# Design review: a nanobody against a Microbacterium AIG2-like protein

The starting design is a 115-residue nanobody (VHH) directed at a gamma-glutamylcyclotransferase AIG2-like domain-containing protein from Microbacterium.

Target sequence: MADSGENLVFSYGTLLDADVQRAVFGRALDGDDDVLVGYTIDYIDVPDPRVFELSGKSVHPIIRPTASPLDKVVGKVLTLTDEELEAGDDYELSMYRRASVTLASGRTAWVYISTPEGDLRDSAD

Starting nanobody: QLQLVESGGGLVQAGGSMRLSCAASRNVAAMVVGWHRQAPGKQRELVAKIYLSTTEYADSVKGRFTISRDNTKNTVYLQMNSLKVEDTAVYYCAALNLGTYRLYWGQGTQVTVSS

All structures and binding effects here are computed, and none has been checked by experiment. Numbering is sequential along each chain, with no antibody scheme, and residues are the binder's unless marked as the target's.

In CDR1, R26 forms a salt bridge with target D90, N27 hydrogen-bonds to the backbone of target A23, and A30 rests on target Y91. The target helix spanning R50 to S55 lies against V32, K49, L96, L103 and several framework residues. CDR3 also reaches target H60 and the stretch from target Y91 to Y96. Each round mutates the best design so far, called the reference, and is judged against it.

## Round 1: K49M and R102L

Per the model, K49M with R102L probably lowers affinity for the target. In the reference, K49 in CDR2 hydrogen-bonds to the backbone of target E53 and L54, while R102 in CDR3 has no steady partner. The variant cannot be placed reliably. Methionine cannot replace lysine's hydrogen bonds, a plausible cause, though the pair leaves blame unassigned. Both are dropped.

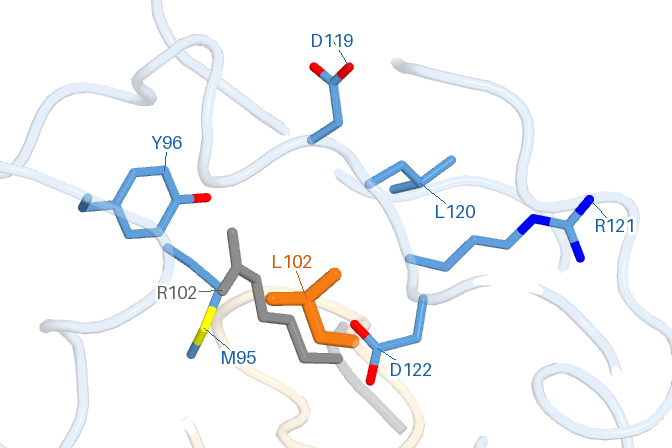
R102L near target M95, Y96 and L120, with the old side chain gray, the new one orange and target residues blue. In every panel, a dashed line is a polar contact in that particular model; the description keeps to bonds found in a majority of the models.

## Round 2: V32Y

With V32Y, predicted affinity increases. Valine at this CDR1 position contacts target L54, and tyrosine extends to target S55 as well, while L96 and L98 lose their contact with that serine. The larger ring probably covers this end of the helix better. V32Y enters the reference.

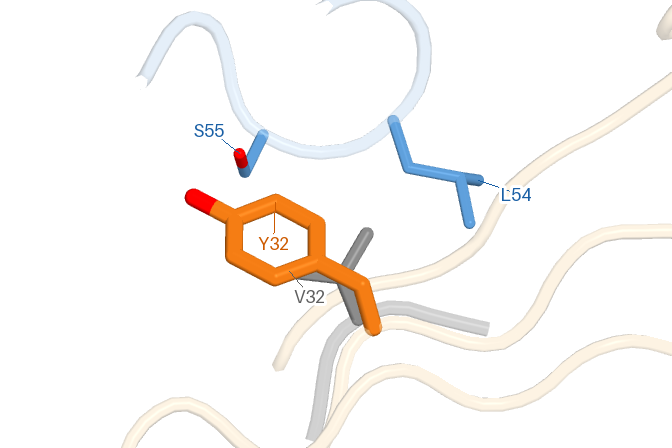
V32Y beside target L54 and S55.

## Round 3: A29W and A30M

Once A29W and A30M are in the sequence, affinity is expected to be far lower. In CDR1, A29 grazes target A23 and A30 sits against target Y91. The variant has no dependable pose. Added bulk may keep the loop from seating, but either mutation could be responsible. Neither is kept.

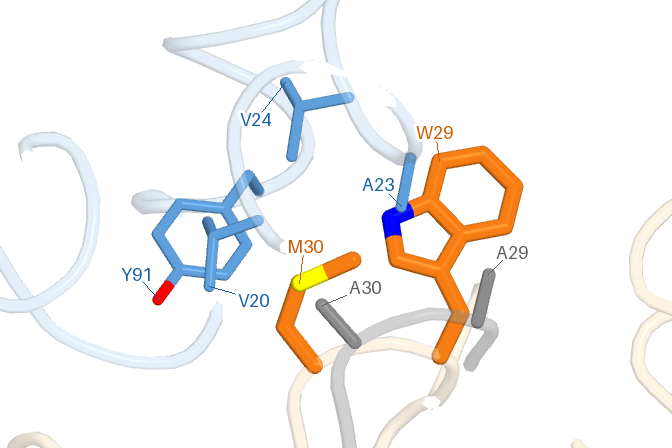
A29W and A30M with target V20, A23, V24 and Y91.

## Round 4: Y51F and G99S

For Y51F with G99S, the prediction is essentially no change from the reference. Either ring at CDR2 position 51 only brushes target V20. In CDR3, serine turns glycine's faint contacts into a hydrogen bond to target E92 and a backbone hydrogen bond to target Y96. The new bonds bring the pair no evident net benefit, and the reference stands.

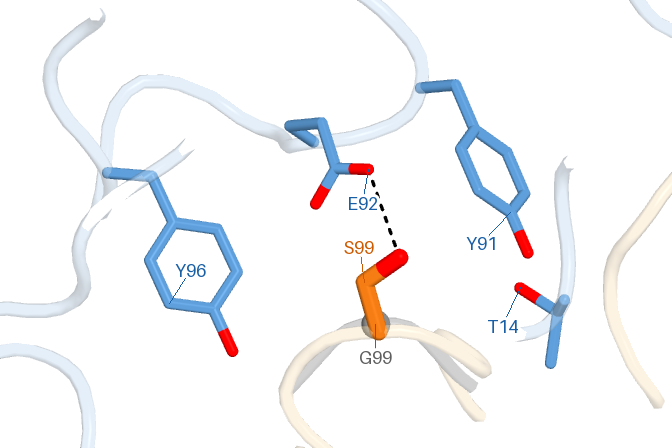
G99S among target T14, Y91, E92 and Y96.

## Round 5: G34A and Y101F

Carrying G34A and Y101F, the nanobody is modelled to bind about as strongly as the reference. Position 34 in CDR1 remains at the edge of contact with target L54. In CDR3, F101 retains tyrosine's contacts with target V46, K57 and H60 and adds target V51, while N97 settles against target Y91. The hydroxyl appears dispensable, but neither mutation is adopted.

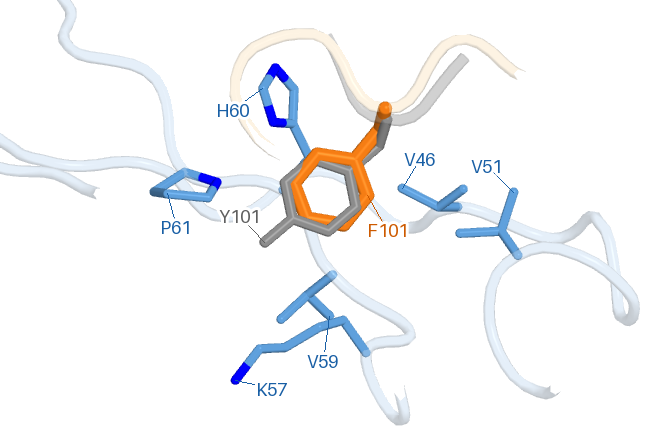
Y101F with target V46, V51, K57 and H60.

## Round 6: A29V and Y101I

A29V with Y101I seems to diminish predicted affinity. V29 meets target A23 more fully than alanine does. I101 holds target V46 and H60 and gains target I44, but loses target K57. A branched side chain may substitute poorly for the flat ring, or valine may crowd CDR1. Both are discarded.

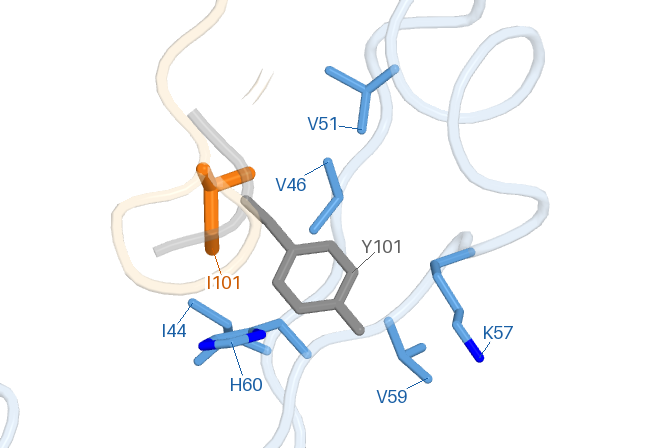
Y101I with target I44, V46, K57 and H60.

## Round 7: Y51N and Y101F

According to the model, Y51N with Y101F probably lowers affinity. N51 loses tyrosine's light touch on target V20, whereas F101 keeps target V46, K57 and H60. Since Y101F is tolerated in round 5, losing the ring at position 51 is the likelier cause, although so faint a contact explains little. The reference is unchanged.

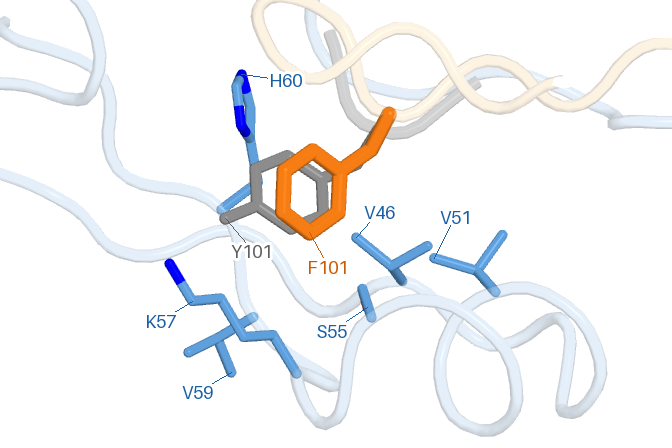
Y101F near target V46, K57, V59 and H60.

## Round 8: L52F and G99S

With L52F and G99S, affinity is predicted to rise. In CDR2, F52 extends leucine's contact with target D19 to target V20, which A30 now meets too. S99 lies against target Y91 and hydrogen-bonds to target E92, both of which glycine only skims. Given the neutral pairing of G99S in round 4, the ring's broader coverage of the helix may matter more, but neither mutation is tested alone. Both join the reference.

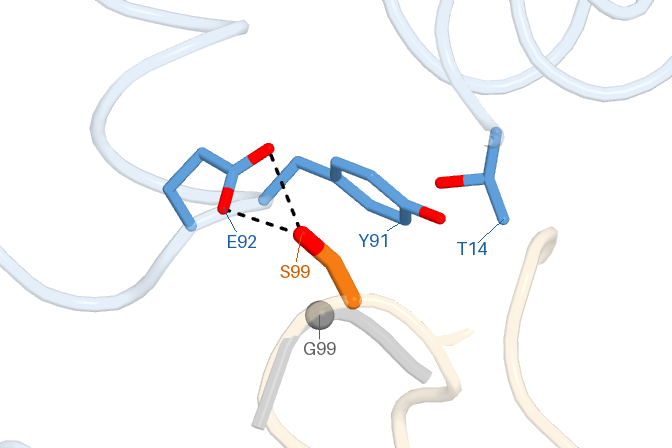
G99S beside target T14, Y91 and E92.

## Round 9: L98I

Once L98I is in place, computed affinity is about the same. This CDR3 side chain exchanges contact with target K57 for contact with target T14. The two isomers may simply bury comparable surface in different directions. Leucine stays.

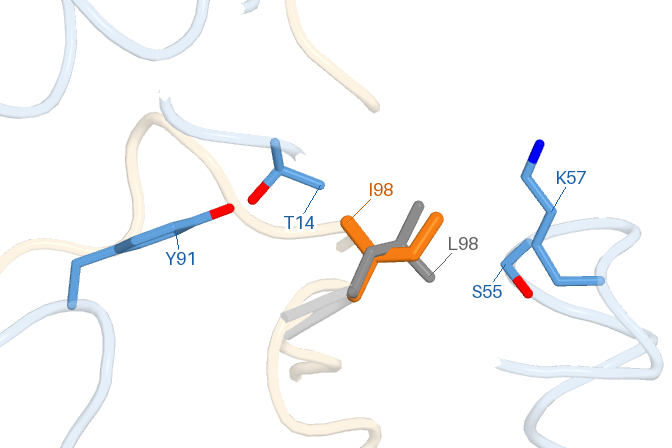
L98I with target T14, S55, K57 and Y91.

## Round 10: G34A and L96I

G34A with L96I registers as a predicted regression from the reference. A34 presses on target L54, which glycine scarcely reaches, and I96 in CDR3 keeps leucine's partners, target V51 and L54. Elsewhere, Y101 loses target P61. Because G34A is tolerated in round 5, isoleucine's branching near the backbone may be shifting CDR3, though the cause is not isolated. Neither is retained.

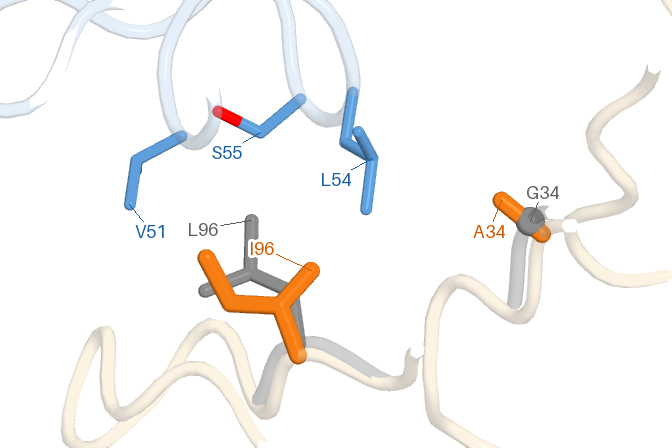
G34A and L96I with target V51, L54 and S55.

## Round 11: A29F

Carrying A29F, the nanobody is predicted to bind more weakly than the reference. Like alanine, phenylalanine only grazes target A23, although R26 gains contact with target L93. The ring apparently adds hydrophobic bulk without finding a pocket. Alanine stays.

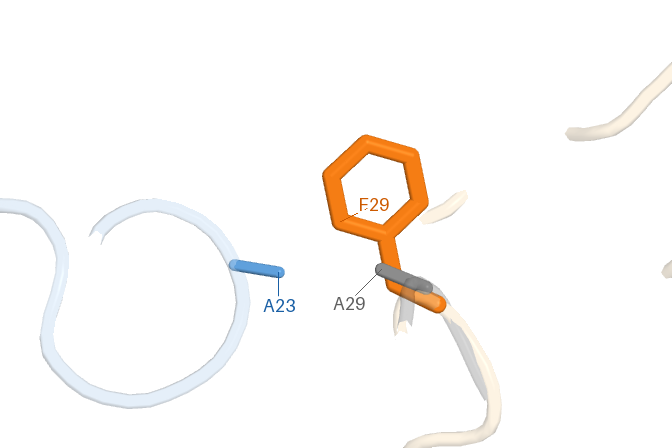
A29F beside target A23.

## Round 12: K49L

K49L seems to diminish modelled affinity sharply. Lysine lies against target L54 and hydrogen-bonds to the backbone of target E53 and L54, and without it no reliable pose emerges. Its amino group probably satisfies carbonyls exposed near the helix end, which neither leucine nor the methionine of round 1 can do. K49 is retained.

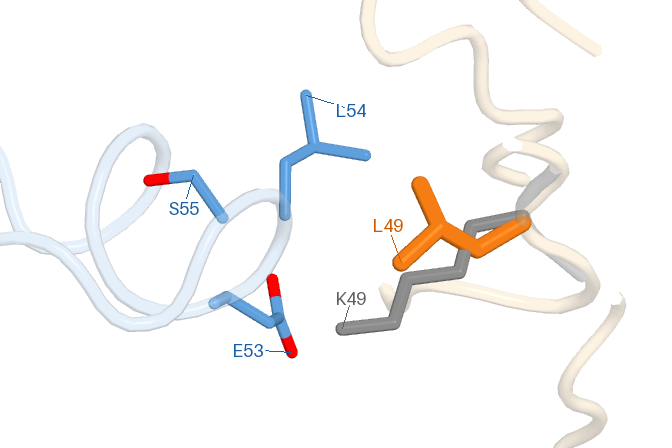
K49L, laid onto the earlier design's pose, with target E53, L54 and S55.

## Round 13: N27V

Per the model, N27V probably weakens binding. Asparagine's hydrogen bond to the backbone of target A23 disappears, leaving valine in marginal contact with target D90, and T100 loses target E92. A nonpolar side chain cannot supply the bond that likely positions this part of CDR1. The mutation is dropped.

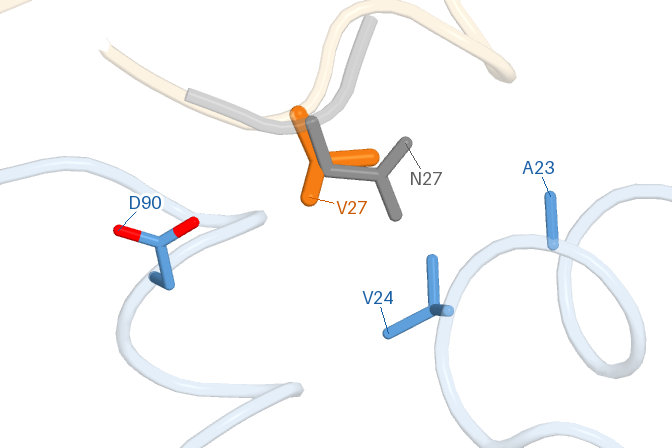
N27V with target A23, V24 and D90.

## Round 14: A29W

With A29W alone, affinity is expected to fall steeply. Tryptophan makes fuller contact with target A23 than alanine does, but T100 comes away from target E92. Every larger residue tried at position 29 appears in a losing design, suggesting that bulk here disturbs how the binder sits. This mutation could also account for much of the loss in round 3. It is rejected.

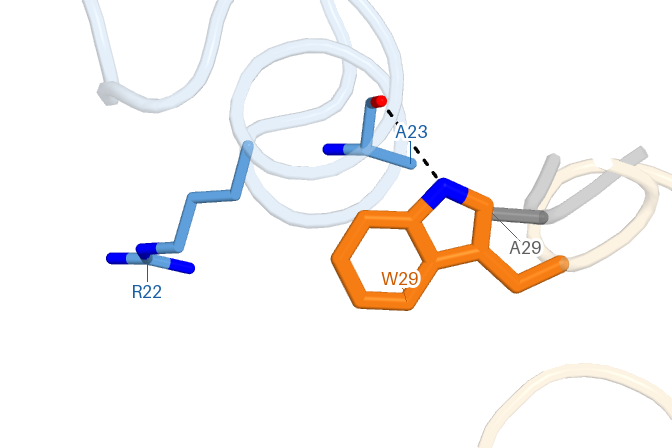
A29W beside target R22 and A23.

## Round 15: M31F

Once M31F is in the sequence, predicted affinity is higher. Methionine in CDR1 hardly reaches target L93, whereas phenylalanine rests against that loop residue. S99 gains a backbone hydrogen bond to target H60, and framework H36 loses target L54. A rigid ring plausibly gives the target's leucine a better hydrophobic partner than a flexible chain does. M31F is carried forward.

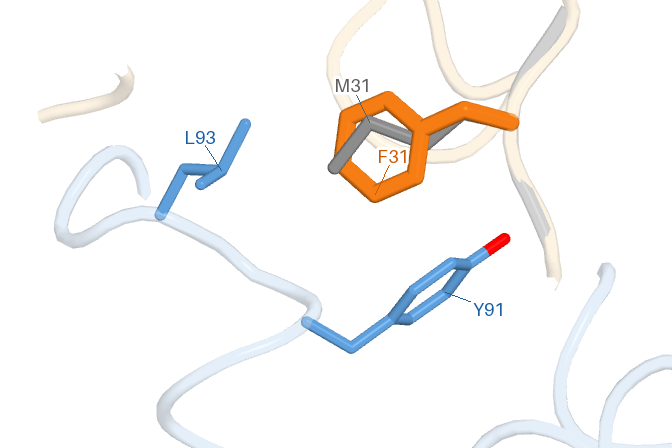
M31F with target Y91 and L93.

## Round 16: F52A

For F52A, the prediction is a large regression from the reference. F52 now spans target D19, V20 and A23, and alanine retains only target D19. L98 also loses target K57, while H36 regains target L54. Together with round 8, this suggests that the helix rewards a broad nonpolar face at position 52. Phenylalanine stays.

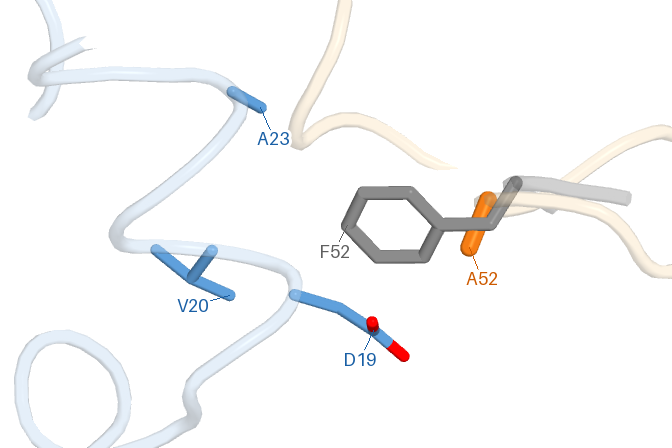
F52A with target D19, V20 and A23.

## Round 17: A94F and N97M

With A94F and N97M in CDR3, the nanobody is modelled to bind far more weakly. F94 leans on target L54, which alanine only brushes. M97 meets target E92 and L93 but gives up asparagine's packing on target Y91 and its hydrogen bond to that residue's backbone.

H36, T100 and Y101 gain contacts, yet Y32 loses target L54, L46 loses target E53, and K49 loses its bond to the backbone of target E53. Crowding at the helix and the missing asparagine bond are both plausible causes. Neither mutation is kept.

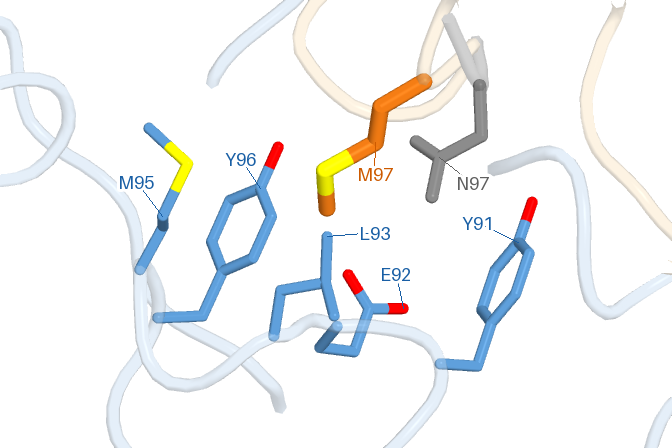
N97M among target Y91, E92, L93, M95 and Y96.

## Round 18: L103W

L103W appears to reduce predicted affinity greatly. Tryptophan keeps this CDR3 leucine's contacts with target R50 and V51, adds target L54 and hydrogen-bonds to target D48. L46 gains target L54, and Y101 trades target P61 for target V51. These contacts do not explain so large a loss, though the bulky ring may strain the fit. Leucine remains.

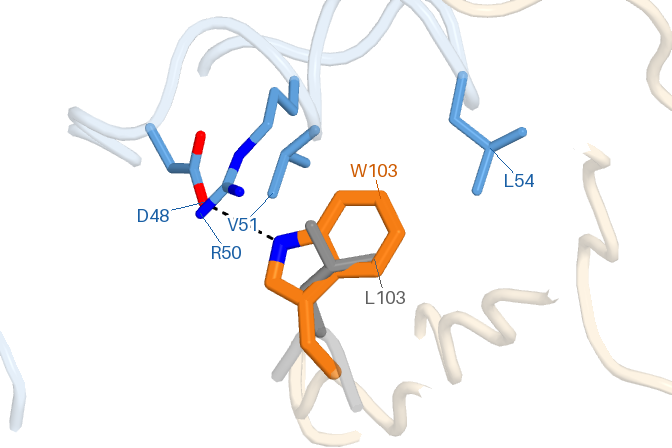
L103W with target D48, R50, V51 and L54.

## Round 19: S99W and R102F

By the model's estimate, S99W with R102F probably lowers affinity. W99 spreads over target Y12, Y91, E92, Y96 and Y112 and preserves serine's hydrogen bonds to target E92 and Y96. However, the backbone bond to target H60 goes, as does the salt bridge between R26 and target D90. F102 contacts target M95 just as arginine does. The polar losses may outweigh the extra packing, but the mutations cannot be separated, and both are dropped.

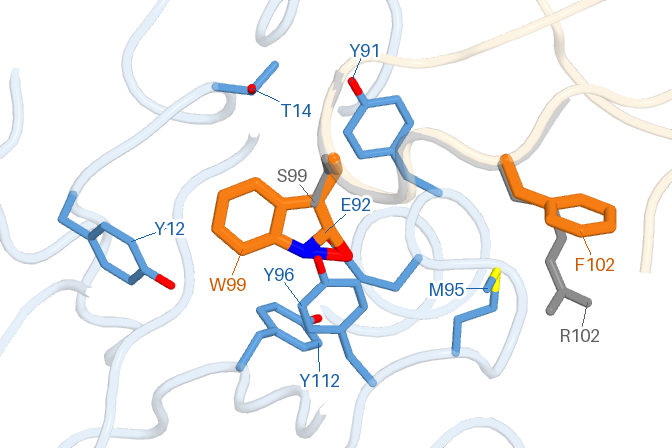
S99W and R102F with target Y12, Y91, E92, M95, Y96 and Y112.

## The final design: M31F, V32Y, L52F and G99S

The best design is the reference from round 15, carrying M31F, V32Y, L52F and G99S. It is predicted to bind far better than the start, with a confidently modelled interface.

Final nanobody: QLQLVESGGGLVQAGGSMRLSCAASRNVAAFYVGWHRQAPGKQRELVAKIYFSTTEYADSVKGRFTISRDNTKNTVYLQMNSLKVEDTAVYYCAALNLSTYRLYWGQGTQVTVSS

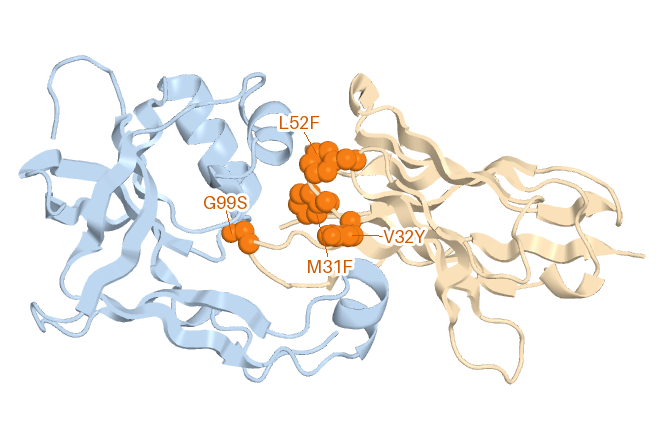
The final complex, with the target pale blue, the binder pale orange and side chains that differ from the start as orange spheres.

## What this target wants from a binder

The predictions favor aromatic side chains that extend existing contacts: F31 on target L93, Y32 on target L54 and S55, and F52 across target D19, V20 and A23. They also favor polar side chains that bond to the target's backbone, above all K49 at target E53 and L54, along with N27 at target A23 and, less certainly, N97 at target Y91.

The best model retains the R26 salt bridge to target D90, a small polar S99 at target E92, and leucines at positions 96 and 103 against the target helix around V51. Paired mutations suggest keeping a ring at positions 51 and 101, either tyrosine or phenylalanine. Position 98 accepts leucine or isoleucine.

The predictions argue against enlarging A29, placing tryptophan at position 103, trimming F52 to alanine, or replacing the backbone-binding residues with hydrophobic ones. Extra contact alone is a poor guide, since several bulky variants touch more of the target and are still predicted to bind more weakly.